# Fitting a nanobody to a nucleotidyl transferase domain

The surface this nanobody covers is a helix carrying leucines and isoleucines among polar residues, with a short strand and loops alongside. It belongs to a polymerase nucleotidyl transferase domain-containing protein from Bacillota.

Target: MLIDEIASAVLKIISKYSIKKVTLFGSRADGTNYDDSDIDLIMEFNKPVSLITLSMVQIDLEDMLGVKVDVIHGPVMPGDMIEIRKEVVLYAA

Starting nanobody: QLQLVESGGGLVQAGGSMRLSCAASRNIENYEHGWHRQAPGKQRELVATIEDGTPTYADSVKGRFTISRDNTKNTVYLQMNSLKVEDTAVYYCSALGEYGGRMYWGQGTQVTVSS

Here is the predicted structure of the unmutated complex.
């Protein structure tokens, strides 16, 4: 799966969920992934996000991409439990 | 990090009742919680949420299912009444926390409703 395929799936749901920014991180961003590796995304929204919204985002992307998608409600702050080595911005408003 | 473990699933006859529990590894007072389910061959779907004591429900379960939370036990419940064969699924507990901002999911518990 190419990063462009991930970006294309993300673009299809941007307006549905009022997404402000999407950043790819983890093994698919640094090229260490396997074919079945999770897709790790940080998403910023134009308004506070609910569990309903975040879960639907994950479910929609998983259906389009066929692998598990983990979405983190961004931005990521210093001291968060997430280690980011490399990131790729897929969308920014 | 938060860990969620579901329990209470199993086999039940149609028309019966069952209560699912979701035990959290730490205090959950400031989390939004939910239950989702996935039947074979179907997309995972929302069942219920609870935030600040306010529940929401999918139309298919309204009046039959009740979500609740016990902060003293760090546990979220799903009371399922008037069960139908169509309720057969793996049920997943979820949580959305303020810190870190990520979804947490349990491993799931199987609920099977026989006619």
């Amino acid at each position: 799966m190419l990063i462009d395929e991930i970006a294309s799936a993300v673009l299809k749901i941007i307006s549905k969920y009022s997404i402000k920014k999407v950043t790819l991180f983890g093994s698919r961003a640094d090229g260490t992934n396997y074919d079945d590796s999770d897709i790790d995304l940080i998403m910023e929204f134009n308004k506070p996000v609910s569990l309903i919204t975040l879960s639907m985002v994950q479910i929609d992307l998983e259906d389009m991409l066929g692998v598990k998608v983990d979405v983190i409600h961004g931005p990521v702050m210093p001291g968060d439990m997430i280690e980011i080595r490399k990131e790729v911005v897929l969308y920014a408003a | 990090q938060l860990q969620l473990v579901e329990s209470g699933g199993g086999l039940v006859q149609a028309g019966g009742s069952m209560r699912l529990s979701c035990a959290a590894s730490r205090n959950i007072e400031n989390y939004e919680h939910g239950w989702h389910r996935q039947a074979p061959g179907k997309q995972r779907e929302l069942v219920a949420t609870i935030e600040d004591g306010t529940p929401t429900y999918a139309d298919s379960v309204k009046g039959r299912f009740t979500i609740s939370r016990d902060n003293t036990k760090n546990t979220v419940y799903l009371q399922m009444n008037s069960l139908k064969v169509e309720d057969t699924a793996v049920y997943y507990c979820s949580a959305l926390g303020e810190y870190g901002g990520r979804m947490y999911w349990g491993q799931g518990t199987q609920v099977t409703v026989s006619s």

Structures and outcomes alike are computed, not measured, with each effect drawn from a comparison of modelled complexes. Each step mutates the template, the best design so far. Numbering is sequential along each chain, and mutations are always in the nanobody.

## Step 1: Glu32 to Gly, Gly100 to Arg, Gly101 to Val

Q: What if CDR1 gains a glycine and CDR3 gives up two?

A: Predicted affinity is far lower. Glu32 lay against target Leu51 and hydrogen-bonded to its backbone, while Gly101 paired backbones with target His73. The variant has no reliable pose, and no single mutation can be blamed.

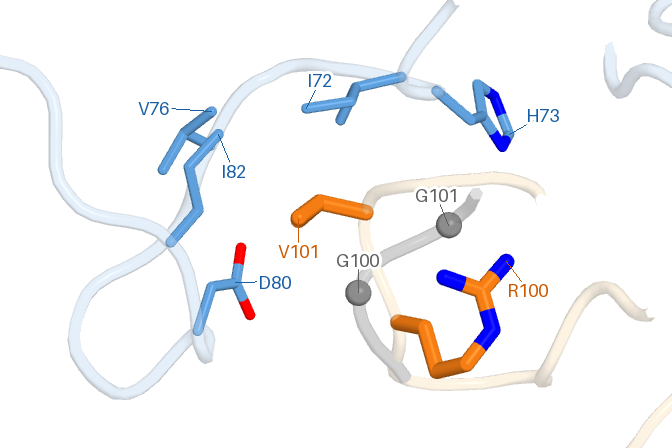
Gly100 to Arg and Gly101 to Val, old side chains gray and new ones orange, near target Ile72, His73 and Asp80 in blue. The close-ups each come from a single predicted structure, whose polar contacts are dashed; the text goes by what most predictions agree on, which may be fewer bonds.

## Step 2: Glu32 to Met, His33 to Gln, Gly34 to Ile

Q: What comes of rewriting three CDR1 neighbours?

A: The trio is predicted to diminish binding sharply. All three originals touched target Leu51, His33 and Gly34 only lightly. No dependable pose emerges, but methionine cannot make glutamate's hydrogen bond, and isoleucine may crowd the site.

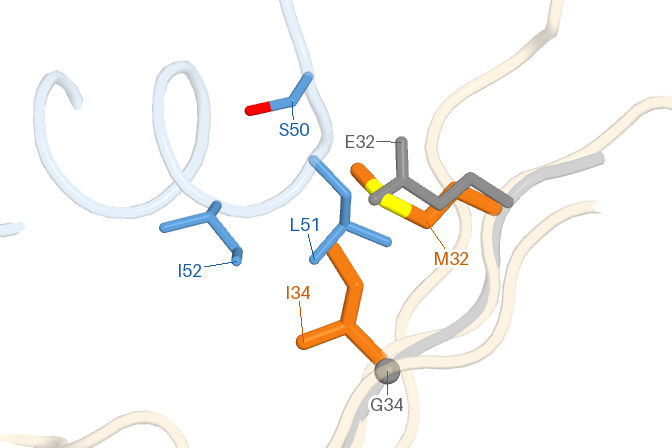
Glu32 to Met and Gly34 to Ile, overlaid on the template's pose beside target Leu51.

## Step 3: Ser94 to Ala

Q: Does a hydroxyl at the base of CDR3 matter?

A: Without it, predicted affinity is lower. Ser94 only grazed target Leu51 and the variant's placement is uncertain, so the contacts leave this unexplained.

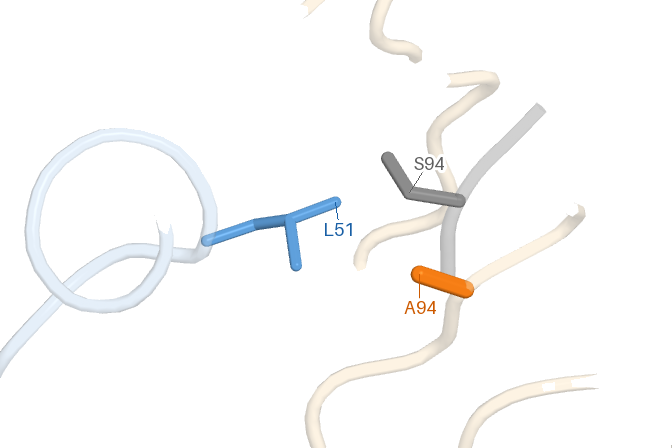
Ser94 to Ala beside target Leu51.

## Step 4: Gly34 to Leu, Thr49 to Ile, Gly101 to Lys

Q: How does a larger residue in each CDR fare?

A: The combination is predicted to diminish binding. Gly34 brushed target Leu51, Thr49 rested on target Ile52, and Gly101 bonded to target His73. With the new pose unresolved, added bulk at any of these could be responsible.

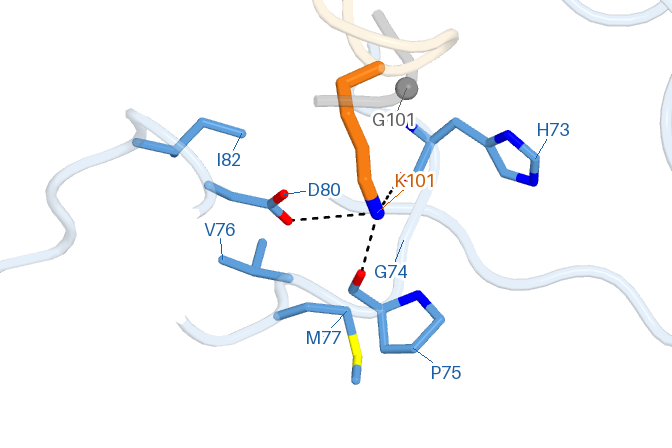
Gly101 to Lys near target His73, Pro75 and Asp80.

## Step 5: Arg102 to Tyr

Q: What does an aromatic ring do at this CDR3 position?

A: It is predicted to boost binding greatly. Arginine lay against target Ile72; tyrosine also reaches target Asp70 and Ile82, and its ring plausibly suits the two isoleucines. Elsewhere, nanobody Met103 stops packing against target Gln58 but pairs backbones with target Val71, and nanobody Gln43 and Trp105 gain hydrogen bonds to target Asp60 and Gln58, respectively. This becomes the template.

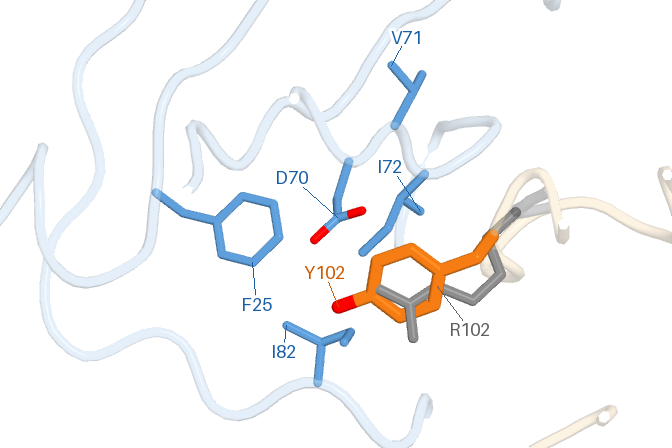
Arg102 to Tyr among target Asp70, Ile72 and Ile82.

## Step 6: Glu32 to Leu, Ser94 to Val, Tyr102 to Lys

Q: What if two polar residues turn hydrophobic while the ring becomes lysine?

A: Predicted affinity is higher, and all three mutations carry forward. In a shifted pose, Leu32 meets target Val49 and Leu51, Val94 presses on that same leucine, and Lys102 merely skims target Ile72. Nanobody Glu51 takes over Glu32's hydrogen bond to the target backbone, while nanobody Gln43 loses its bonds to target Asp60 and Asp63. Better hydrophobic cover may outweigh the losses, though this step isolates no mutation.

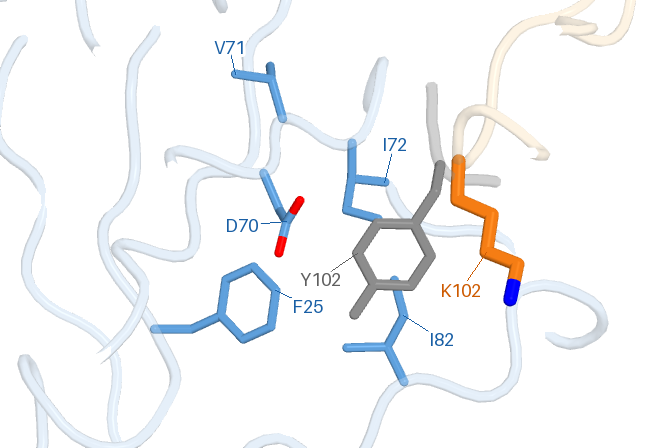
Tyr102 to Lys near target Asp70, Ile72 and Ile82.

## Step 7: Leu32 to Glu

Q: What happens when glutamate returns to CDR1?

A: The reversal is predicted to diminish binding. Glu32 regains its bond to target Leu51's backbone, but nanobody Glu51 loses its own, and position 32 leaves target Val49. The glutamates may compete for one site. Leucine stays.

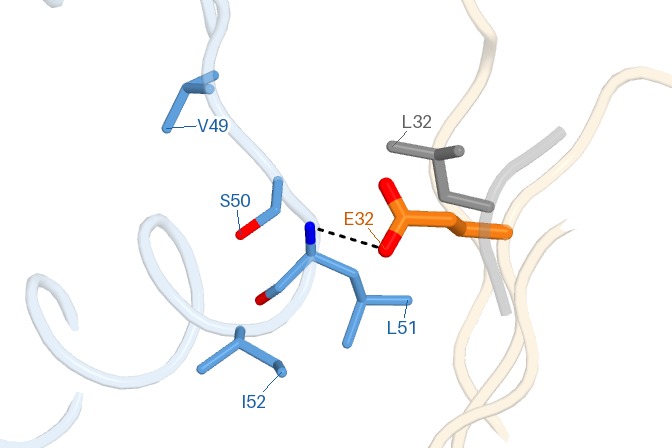
Leu32 to Glu beside target Val49, Ser50 and Leu51.

## Step 8: Leu96 to Val

Q: How does a shorter hydrophobic side chain fare in CDR3?

A: Valine is predicted to boost binding and joins the template. It keeps leucine's partners, target Val49, Leu51 and Leu54. Nanobody Lys102, through its backbone, and Tyr104 gain hydrogen bonds to target Asp80, although nanobody Leu32 and Met103 come off target Leu51. The smaller residue may let CDR3 settle differently.

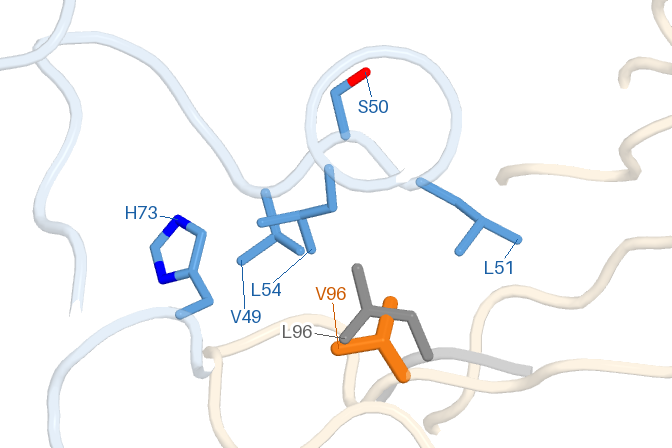
Leu96 to Val against target Val49, Leu51 and Leu54.

## Step 9: Glu51 to Ala

Q: What if the CDR2 glutamate is trimmed to a methyl?

A: Predicted affinity is much lower, with no trustworthy pose. Glu51 touched target Leu51 and hydrogen-bonded to its backbone. Alanine's side chain cannot accept that bond, so an anchor is probably lost.

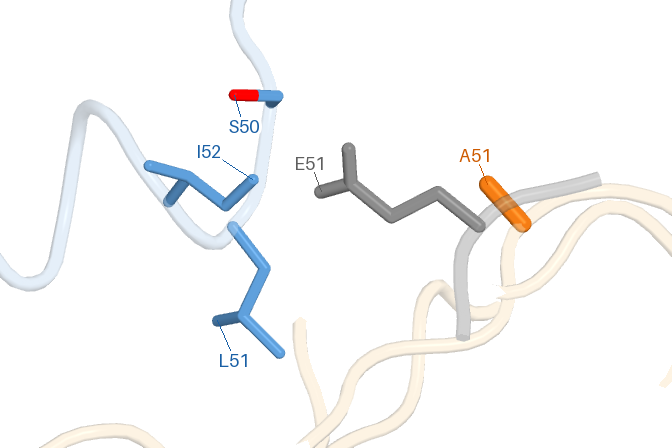
Glu51 to Ala beside target Ser50, Leu51 and Ile52.

## Step 10: Tyr99 to Arg, Gly100 to Thr, Gly101 to Asn

Q: How does a more polar CDR3 tip perform?

A: It is predicted to diminish binding severely. Tyr99 and Gly100 lightly touched target Val49 and Pro75, next to Gly101's bond with target His73. The variant cannot be placed reliably; losing the glycines may distort the turn.

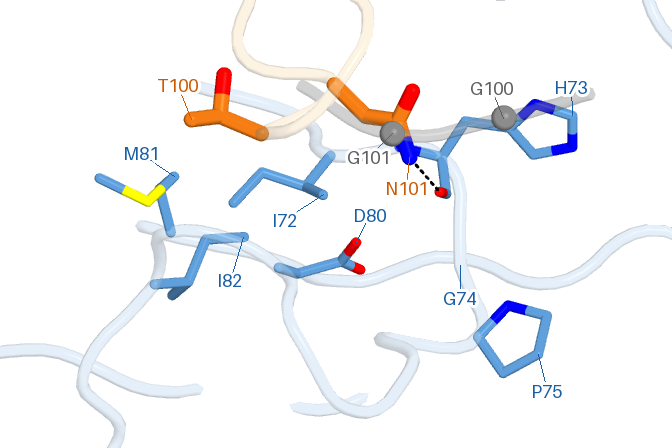
Gly100 to Thr and Gly101 to Asn near target His73, Gly74 and Pro75.

## Step 11: Gly100 to Gln

Q: What about mutating position 100 alone?

A: Predicted affinity is far lower, and the pose is uncertain. Gly100 only skimmed target Val49 and the stretch from His73 to Met77. It may supply a backbone shape, or a close approach, that side chains hinder.

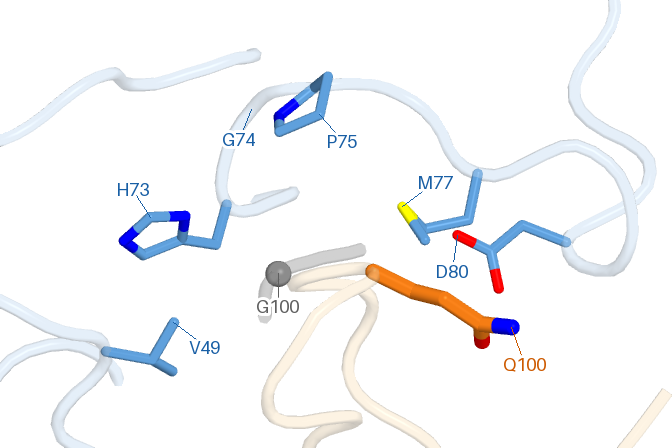
Gly100 to Gln, overlaid on the template's pose near target His73, Pro75 and Met77.

## Step 12: Val96 to Ala

Q: What if position 96 shrinks again?

A: Alanine is predicted to diminish binding steeply, leaving no convincing pose. Valine sat against target Val49, Leu51 and Leu54. That patch seems to accommodate leucine, fit valine better and need more than a methyl.

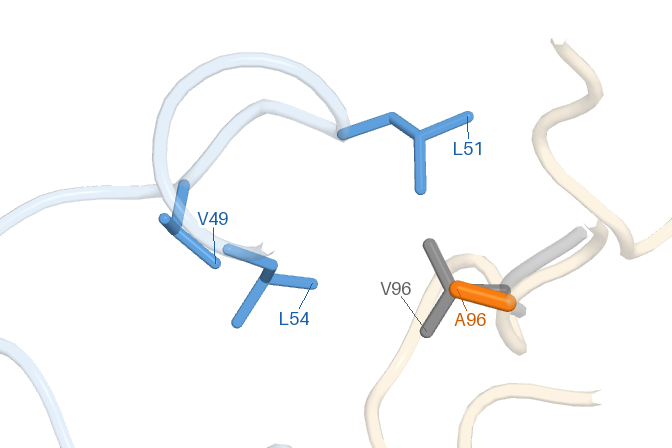
Val96 to Ala facing target Val49, Leu51 and Leu54.

## Step 13: Leu32 to Val

Q: How does valine compare with leucine in CDR1?

A: Its predicted affinity is much lower. Leu32 contacted target Val49. The new pose is unclear, but valine, shorter and branched nearer the backbone, may fall short or bend the loop.

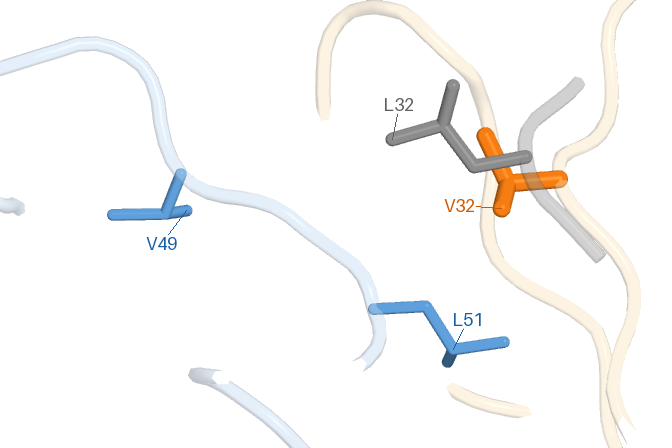
Leu32 to Val near target Val49 and Leu51.

## Step 14: Thr49 to Lys, Thr56 to Ile, Val94 to Ala

Q: What follows from replacing two CDR2 threonines and a CDR3 valine?

A: Together they are predicted to diminish binding heavily. The originals collectively covered target Leu51 and Ile52. Lysine brings charge to that nonpolar pair and alanine offers less surface, but without a firm pose the cause stays open.

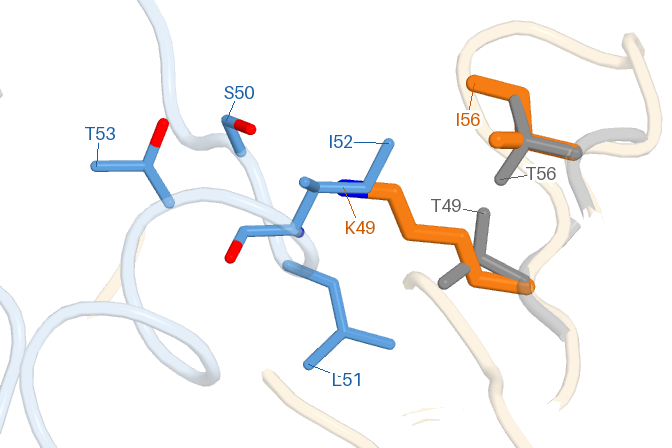
Thr49 to Lys and Thr56 to Ile, overlaid on the template's pose by target Leu51 and Ile52.

## Step 15: Gly100 to Tyr

Q: What does a ring do at the CDR3 tip?

A: Predicted affinity is far lower, with no settled pose. Glycine just brushed target Pro75 and its neighbours. Tyrosine fares as glutamine did, suggesting a constraint of space or backbone shape.

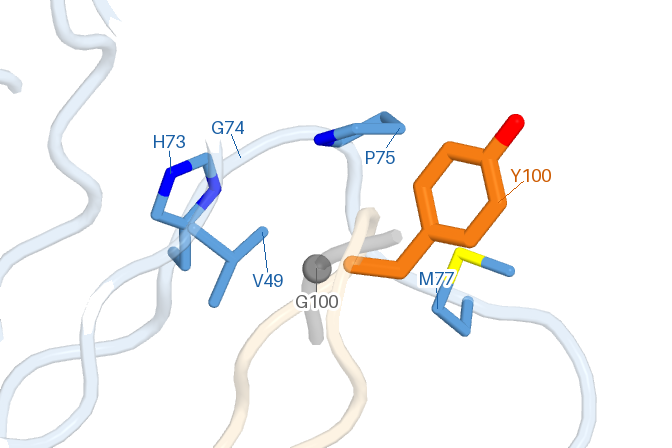
Gly100 to Tyr, overlaid on the template's pose near target Val49, Pro75 and Met77.

## Step 16: Met103 to Trp

Q: What if CDR3 presents a larger side chain to the helix?

A: Tryptophan is predicted to diminish binding greatly. It keeps methionine's contact with target Leu54, adds target Leu51, Ser55 and Gln58, and bonds to target Val71's backbone. However, nanobody Gln1 leaves target Met81 and nanobody Leu32 leaves target Val49. The bulk may unsettle the wider interface despite these local gains.

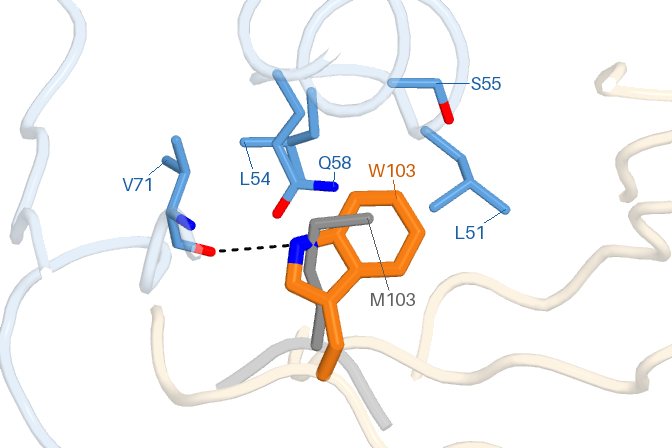
Met103 to Trp among target Leu54, Gln58 and Val71.

## Step 17: Gly101 to Asp

Q: How does an acidic residue fare beside the target strand?

A: Predicted affinity is much lower, and no reliable pose appears. Gly101 paired backbones with target His73. Aspartate may crowd that pairing or strain the turn, and target Asp80 could repel it.

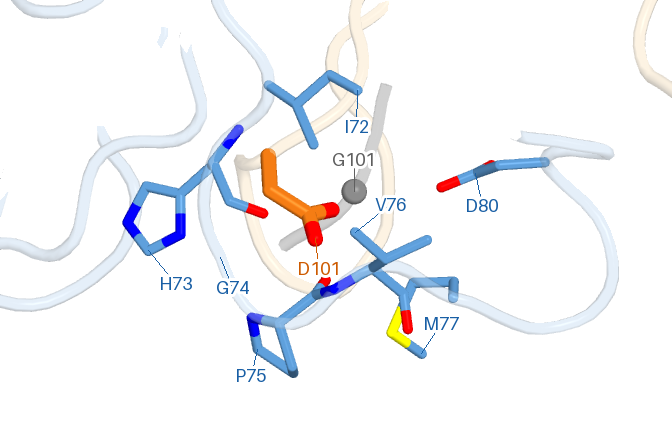
Gly101 to Asp, overlaid on the template's pose near target His73 and Asp80.

## The resulting design

The best overall is the step 8 template, with Glu32 to Leu, Ser94 to Val, Leu96 to Val and Arg102 to Lys. Its interface is confidently modelled, and its predicted affinity is far higher than the start's.

Final nanobody: QLQLVESGGGLVQAGGSMRLSCAASRNIENYLHGWHRQAPGKQRELVATIEDGTPTYADSVKGRFTISRDNTKNTVYLQMNSLKVEDTAVYYCVAVGEYGGKMYWGQGTQVTVSS

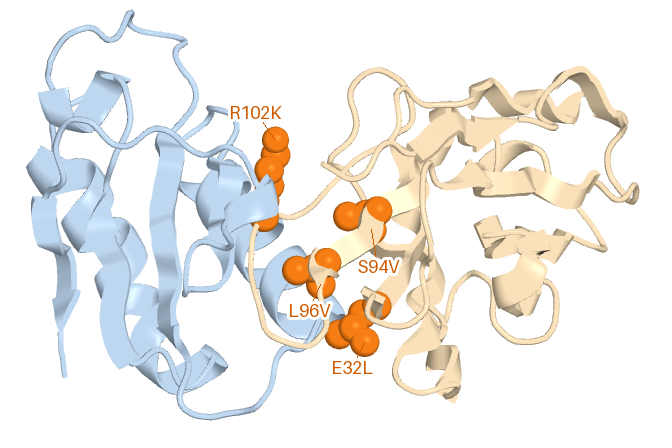
The final complex, target pale blue and nanobody pale orange, with side chains that differ from the start as orange spheres.

## What this target wants

The predictions favor closely sized hydrophobic cover for target Val49, Leu51 and Leu54: leucine at nanobody position 32 and valine at 96. Nanobody Val94, Thr49 and Thr56 extend that cover over target Leu51 and Ile52, though none is tested alone.

They also favor polar anchors: nanobody Glu51 bonded to target Leu51's backbone, and nanobody Gly101 paired with target His73, with glycine kept at 100. In the final model, nanobody His36 bonds to target Ser55, nanobody Arg44 forms a salt bridge with target Glu62, and nanobody Lys102 and Tyr104 engage target Asp80. At position 102, tyrosine is strongly preferred to arginine, while lysine's own effect is never isolated.

The models argue against side chains at nanobody positions 100 and 101, alanine at 51 or 96, glutamate or valine at 32, and tryptophan at 103, where extra contact comes with much lower predicted affinity.